# Substitutions in a minibinder against a DUF4145 protein

The target is a DUF4145 domain-containing protein from Burkholderiales, possibly a single domain of it.

Target sequence: MREVLKKAVDPSDEVVESVKGGESIDIVNDEDDEEKLAREREFKKFTAAIGDEGDPTMLILRAHLFSESLLERYITFKFPRGDKVIENAALSFHQKLIIVDAFDELGDHIISSLRNLNKLRNQCAHQLDKRISDGDVLKVGSPLGTMFTRLRREANFDEIILLRSIINYICGYLTGHCHCYENSTSQKSGK

Starting binder: MSEEEELRILEDAVRRARRIARDFEDDSDDRDSRFVRYGVPFLVRLILEIARAEVRRRRRRRRR

Structure prediction before any mutation:
């Protein structure tokens, strides 16, 4: 069993200065520079889409758009003509989610959370004065189980931080799935 | 001083980020490469960004 001290070794001055300068920290073992750069490129796409949005309704709308693009990305790579499916079938978010779920490669926790995100976004589209409640955030995050409990604890009653944490986790998970499939030996283009 | 306070904020953020990464590794949750390589790092990035934003906010107050 890995039993690291509850309080990890204090960060060196070098680590703190690099974080001050905008760098992240190295938490993934045995990772080369190419893999780190790939993750950085994906994170920049995510950050550009989500921004530093402070309004919960805008966060939900942006997270829904970005996650939908990831579902489309997944479909594009999983089907030989997935780009034609996306272009021609006019699929809804719900339909894309059903198709992605049918490959049985994502956890039920992620699928359920995405389903609830879609329901919440649809409520926002139909109710111009909709305010995002703690219950709404709970519905999107609670399918994540123990992950949600930890995110909730770390957010320390800041519901915007909690919502952003849920979004970062779900979008990171989806991004990782898309990246792994894109790097597989599977023939996407039929070349 | 206020510089020492800024460094403490960043130190605390790094400790929180490392704790979160360790806690997720120790859970029975999915530990596959997708979770470890993207989901957890996206969370870590958020923690560090919040801390940097706090430091920037305190610098603006000092200059006023």
């Amino acid at each position: 069993m890995r039993e690291v001290l509850k309080k990890a070794v204090d960060p060196s001055d070098e680590v703190v200065e690099s974080v001050k300068g905008g760098e992240s920290i190295d938490i993934v073992n045995d990772e080369d520079d190419e893999e780190k750069l790939a993750r950085e490129r994906e994170f920049k796409k995510f950050t550009a889409a989500i921004g530093d949005e402070g309004d919960p309704t805008m966060l939900i709308l942006r997270a829904h758009l970005f996650s939908e693009s990831l579902l489309e990305r997944y479909i594009t790579f999983k089907f030989p003509r997935g780009d034609k499916v996306i272009e021609n079938a006019a699929l809804s978010f719900h339909q894309k989610l059903i198709i992605v779920d049918a490959f049985d490669e994502l956890g039920d926790h992620i699928i359920s959370s995405l389903r609830n995100l879609n329901k919440l976004r649809n409520q926002c589209a139909h109710q111009l004065d909709k305010r995002i409640s703690d219950g709404d955030v709970l519905k999107v995050g609670s399918p994540l189980g123990t992950m949600f409990t930890r995110l909730r604890r770390e957010a320390n009653f800041d519901e915007i931080i909690l919502l952003r944490s849920i979004i970062n986790y779900i979008c990171g998970y989806l991004t990782g799935h898309c990246h792994c499939y894109e790097n597989s030996t599977s023939q996407k283009s039929g070349k | 001083m206020s510089e020492e306070e800024e460094l403490r904020i960043l130190e605390d953020a790094v400790r929180r980020a490392r704790r979160i990464a360790r806690d997720f590794e120790d859970d029975s949750d999915d530990r596959d490469s997708r979770f470890v390589r993207y989901g957890v790092p996206f969370l870590v990035r958020l923690i560090l960004e919040i801390a940097r934003a706090e430091v920037r906010r305190r610098r603006r107050r000092r200059r006023r």

All structures and outcomes here are computed, and none has been confirmed by experiment.

## Leu48 to Ile

Leu48 to Ile ranks lower than the starting design, which remains the reference against which variants are compared. In the binder's second helix, leucine rests against the target's Val19, Ser24 and Ile25, while isoleucine keeps only Val19. Branching closer to the backbone probably fits this patch less well.

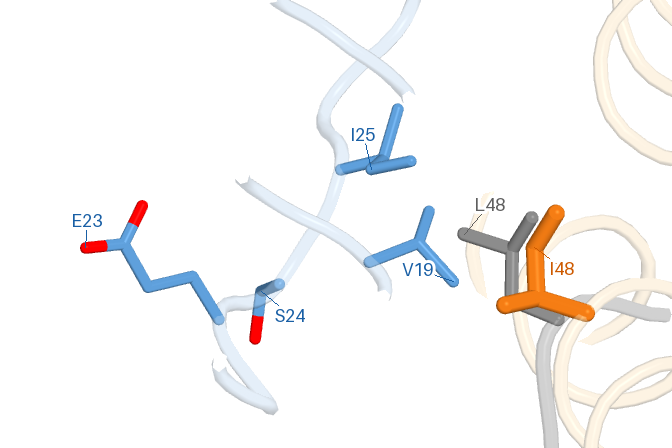
Leu48 to Ile near the target's Val19, Ser24 and Ile25, with the old side chain gray, the new one orange and target residues blue. These views use one predicted model apiece and draw its polar contacts as dashes; some don't hold up in repeat predictions, and the text doesn't count them.

## Arg37 to Asp

The calculation is indifferent to Arg37 to Asp. This second-helix position trades contact with the target's Val28 for a hydrogen bond to its Tyr169, and the binder shifts. Reversing the charge brings no net gain, so Arg37 stays.

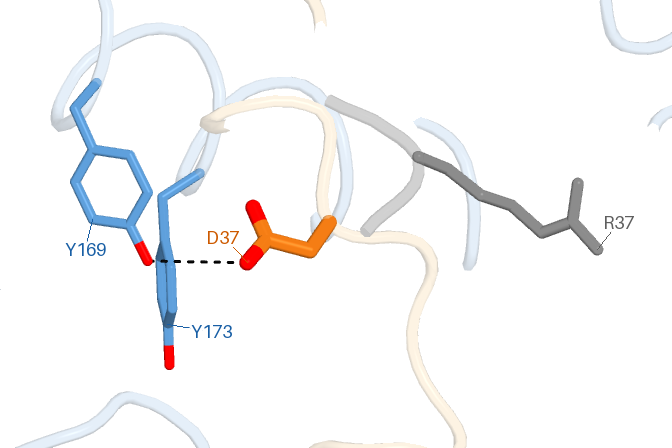
Arg37 to Asp with the target's Tyr169 and Tyr173, the old binder overlaid on the new pose.

## Arg15 to Lys

Arg15 to Lys, in the first helix, ranks level with the reference and is not adopted. Lysine preserves the salt bridge to the target's Asp10 and adds contact with its Pro11. Either positive side chain appears to serve.

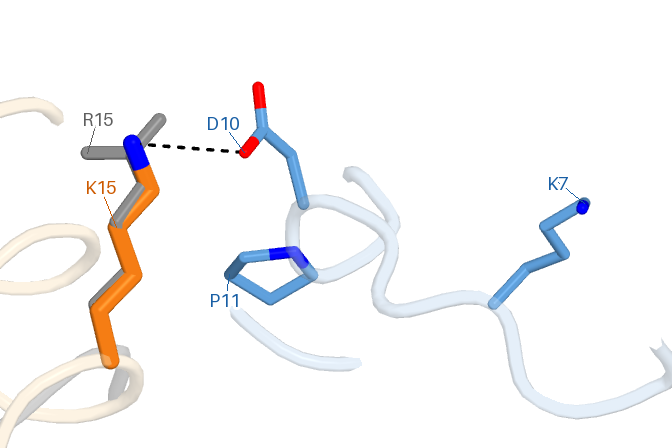
Arg15 to Lys beside the target's Lys7, Asp10 and Pro11.

## Phe35 to Gly

Phe35 to Gly is strongly favored by the calculation and becomes the reference. The phenylalanine has no consistent target contact, and glycine only grazes the target's Gly172, Tyr173 and His177. The binder repositions, however: its Phe24 reaches the target's Leu151 and Tyr169, and its Arg31 forms a salt bridge with the target's Asp104. Removing the ring plausibly lets the second helix settle against the target.

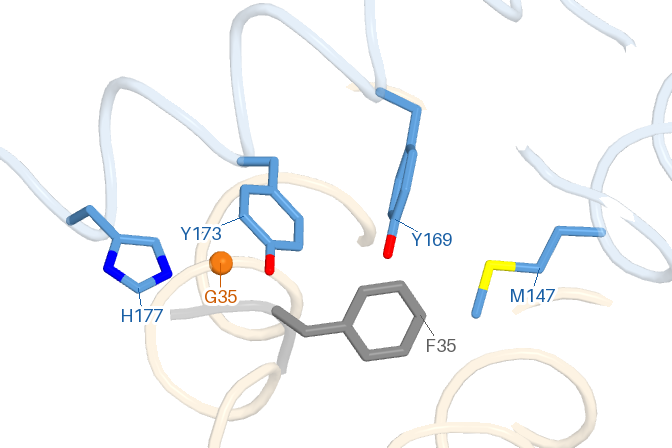
Phe35 to Gly with the target's Met147, Tyr169, Tyr173 and His177.

## Arg18 to Met

With Arg18 to Met, the ranking is essentially unchanged. Neither side chain at this first-helix position holds a lasting target contact in this pose, which may be why losing the charge matters little. Arg18 is retained.

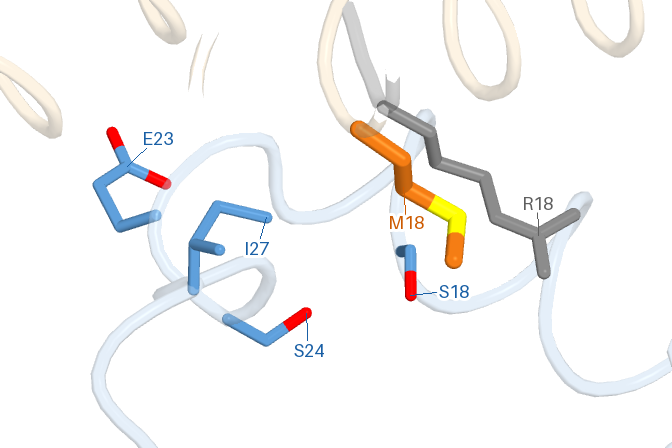
Arg18 to Met shown with the target's Ser18, Glu23, Ser24 and Ile27.

## Arg31 to His

Arg31 to His is computed to be neutral and is set aside. Histidine gives up arginine's salt bridge to the target's Asp104 and its hydrogen bond to the backbone of Leu106. The pose shifts and the binder's first helix gains contacts, which may compensate. The Asp104 pairing therefore looks dispensable.

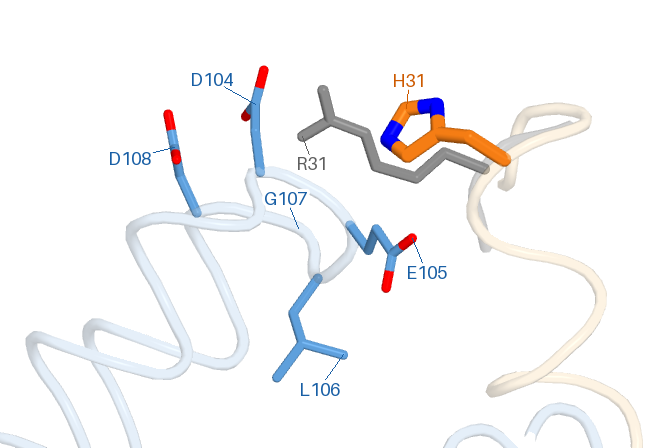
Arg31 to His beside the target loop from Asp104 to Asp108.

## Leu46 to Ala

The calculation disfavors Leu46 to Ala, so leucine stays. From the second helix it lies across the target's Arg164, Ser165 and Asn168, whereas alanine reaches only Asn168 and the binder moves. Even these polar residues offer carbon surface to cover, and a methyl group seems too small for it.

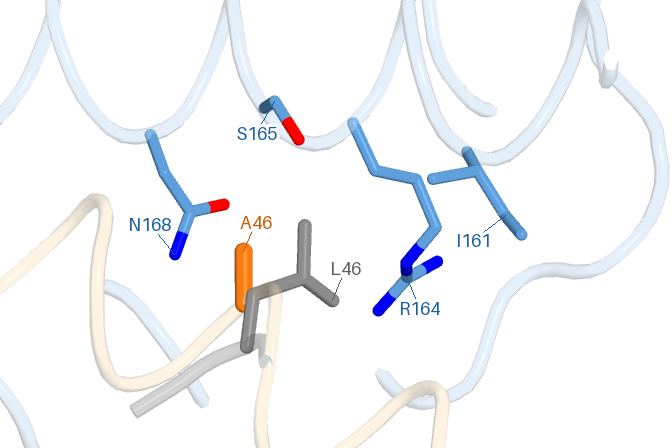
Leu46 to Ala facing the target's Ile161, Arg164, Ser165 and Asn168.

## Leu10 to Val

Leu10 to Val ranks neither higher nor lower, and the reference stands. Leu10, in the first helix, touches the target's Val16 and Lys20 in the starting design but has no persistent partner in the current pose. Valine finds none either, consistent with the shortening having little effect.

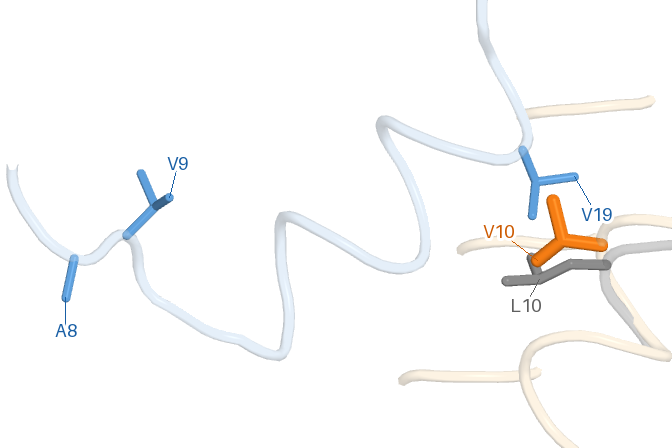
Leu10 to Val with the target's Ala8, Val9 and Val19.

## Tyr38 to Asn

Tyr38 to Asn is computed to be highly unfavorable and is dropped. This second-helix tyrosine lies among the target's Arg39, Glu42, Gly172, Thr175, Gly176 and His179, and forms hydrogen bonds to Glu35 and His179. The variant yields no reliable placement of the binder. Asparagine can also form hydrogen bonds, but presumably lacks the reach and broad ring needed here.

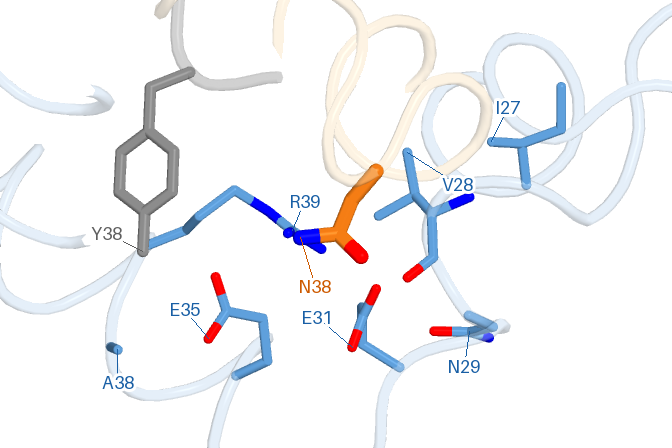
Tyr38 to Asn overlaid on the earlier pose, with the target's Ile27, Glu35, Ala38 and Arg39.

## Arg45 to Lys

Arg45 to Lys leaves the ranking much as it was, and arginine remains. Both side chains extend from the second helix to pair with the target's Glu40 and lean against its Phe43, as might be expected of similarly long, positive residues.

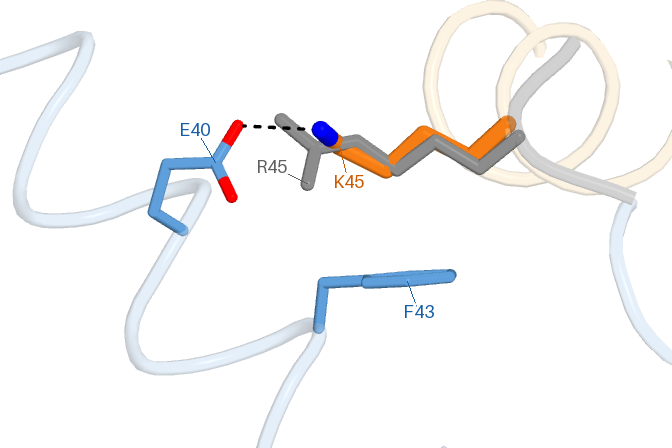
Arg45 to Lys next to the target's Glu40 and Phe43.

## Phe24 to Leu

Phe24 to Leu is neither favored nor disfavored, and is not carried forward. The first-helix ring touches the target's Met147, Leu151 and Tyr169, while leucine keeps only Met147. A smaller hydrophobic group apparently suffices, although the contacts alone do not explain why the loss costs so little.

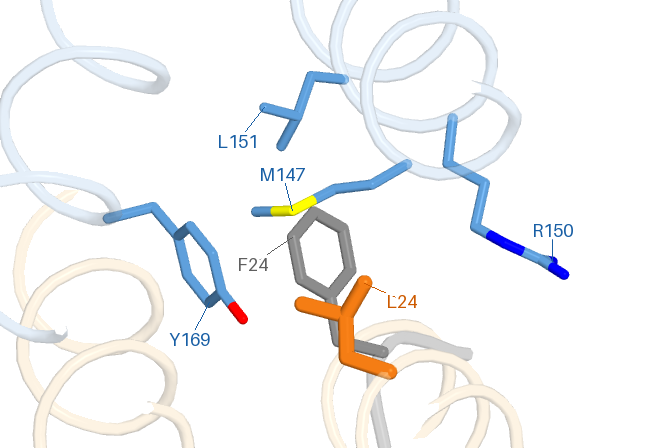
Phe24 to Leu beside the target's Met147, Arg150, Leu151 and Tyr169.

## Ala21 to Pro

Ala21 to Pro ranks far lower, so alanine is kept. Ala21 has no regular target contact in the reference, yet the variant cannot be placed with confidence. The likely cause lies within the binder: proline lacks the backbone hydrogen that helical bonding requires and may kink the first helix.

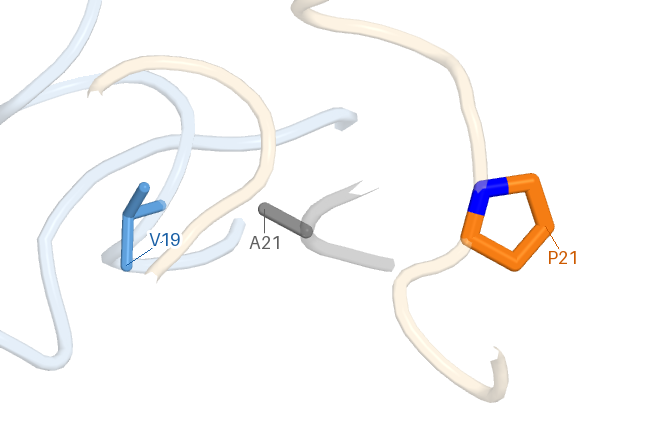
Ala21 to Pro overlaid on the earlier pose, with the target's Val19.

## Gly35 to Pro

Gly35 to Pro is strongly disfavored, leaving glycine in place. Where glycine skims the target's Gly172, Tyr173 and His177, proline presses on Tyr173 and the binder shifts. The binder's Phe24, Arg31 and Asp32 lose their links to the target's Leu151, Asp104 and Tyr173, respectively. Since phenylalanine also ranks far below glycine, this spot probably has little room, and proline may additionally distort the helix.

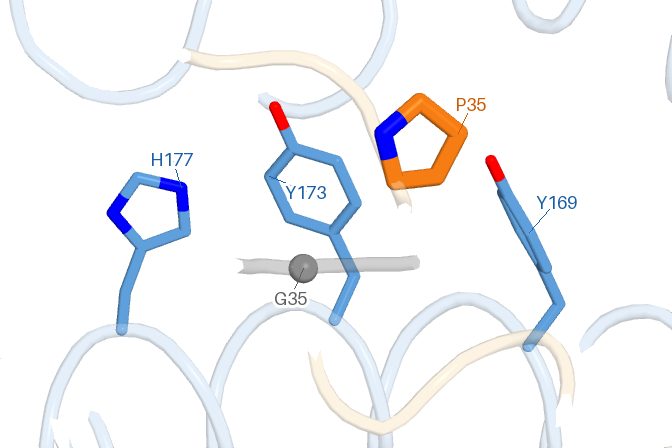
Gly35 to Pro facing the target's Tyr169, Tyr173 and His177.

## Leu43 to Tyr

The calculation ranks Leu43 to Tyr far below the reference, which is unchanged. This second-helix leucine sits against the target's Leu151 and Ser165. Tyrosine gains a hydrogen bond to Ser165 but loses Leu151, and in the shifted pose the binder's Phe24 parts from the target's Leu151 and Tyr169. The larger ring seems to disrupt a shared hydrophobic patch, at a cost the new bond cannot repay.

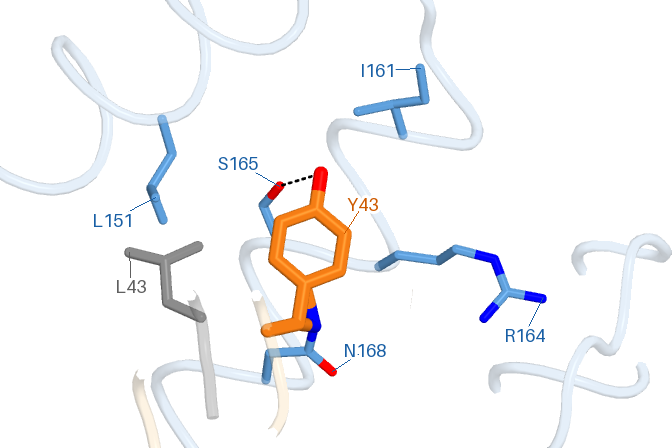
Leu43 to Tyr with the target's Leu151, Ile161, Arg164, Ser165 and Asn168.

## Arg45 to Asn

Arg45 to Asn ranks higher and becomes the reference. Asparagine gives up the salt bridge to the target's Glu40, keeps contact with Phe43 and forms a hydrogen bond to Ser24. As the pose adjusts, the binder's Glu3 and Leu10 meet the target's Lys20, and its Val14 meets Val19. Given that lysine only matches arginine, a shorter, neutral side chain may allow a better overall fit.

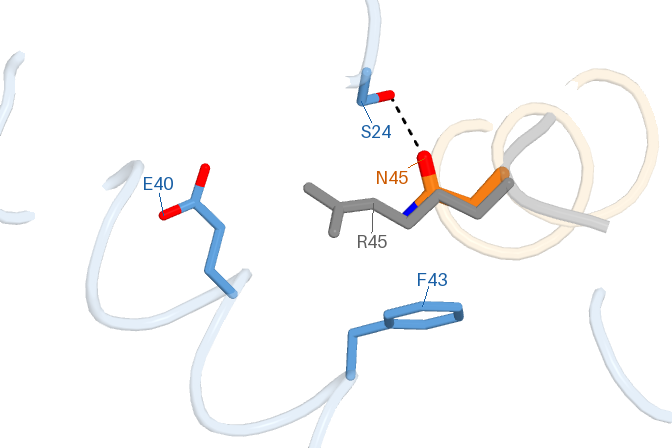
Arg45 to Asn beside the target's Ser24, Glu40 and Phe43.

## Phe24 to Gln

Phe24 to Gln is computed to be very unfavorable and is discarded. Phenylalanine now contacts the target's Met147, Arg150, Leu151 and Tyr169, while the glutamine variant has no dependable pose. Leucine is tolerated on the preceding reference, which suggests that this site needs hydrophobic character more than an aromatic ring.

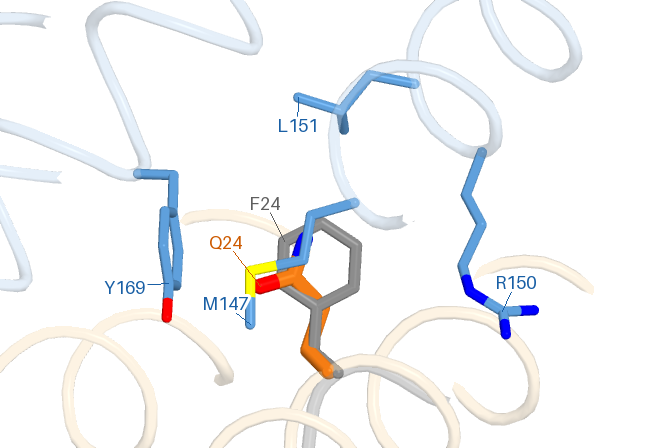
Phe24 to Gln overlaid on the earlier pose, with the target's Met147, Arg150, Leu151 and Tyr169.

## The resulting design

The best design combines Phe35 to Gly with Arg45 to Asn. It ranks far above the start, and its interface is predicted with confidence.

Final binder: MSEEEELRILEDAVRRARRIARDFEDDSDDRDSRGVRYGVPFLVNLILEIARAEVRRRRRRRRR

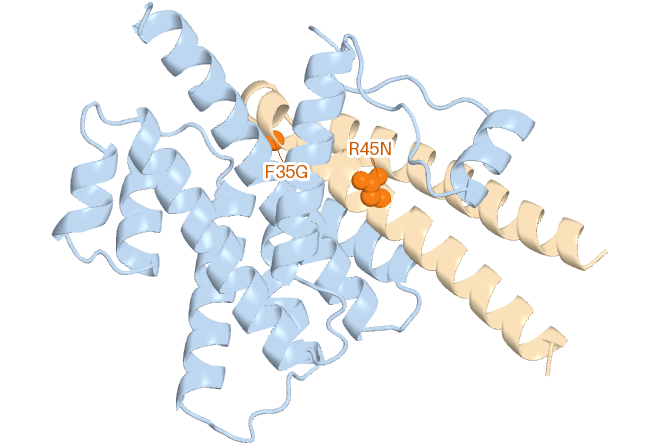
The final complex, with the target pale blue, the binder pale orange and the substituted positions as orange spheres.

## What the target wants from a binder

The predictions favor an interface carried largely by the binder's second helix. Tyr38 supplies a large ring between the target's Arg39 and His179. Leucines suit position 43 against the target's Leu151, position 46 across its Arg164 to Asn168, and position 48 against its Val19 and Ile25. The binder's Phe42 also contacts the target extensively, including Phe43 and Phe46, but no variant tests it. On the first helix, position 24 calls for a hydrophobic side chain, phenylalanine or leucine, against the target's Met147.

The calculation also rewards smaller residues in the right places: glycine at binder position 35, facing the target's Tyr173, and asparagine at 45, near its Ser24. Binder positions 10, 15, 18, 31 and 37 tolerate the substitutions tried, and the salt bridges from 31 and 45 appear expendable.

On these predictions, the things to avoid are proline at 21 or 35, a bulky ring at 35 or 43, a polar amide at 24 or 38, trimming Leu46 to alanine, and replacing Leu48 with isoleucine.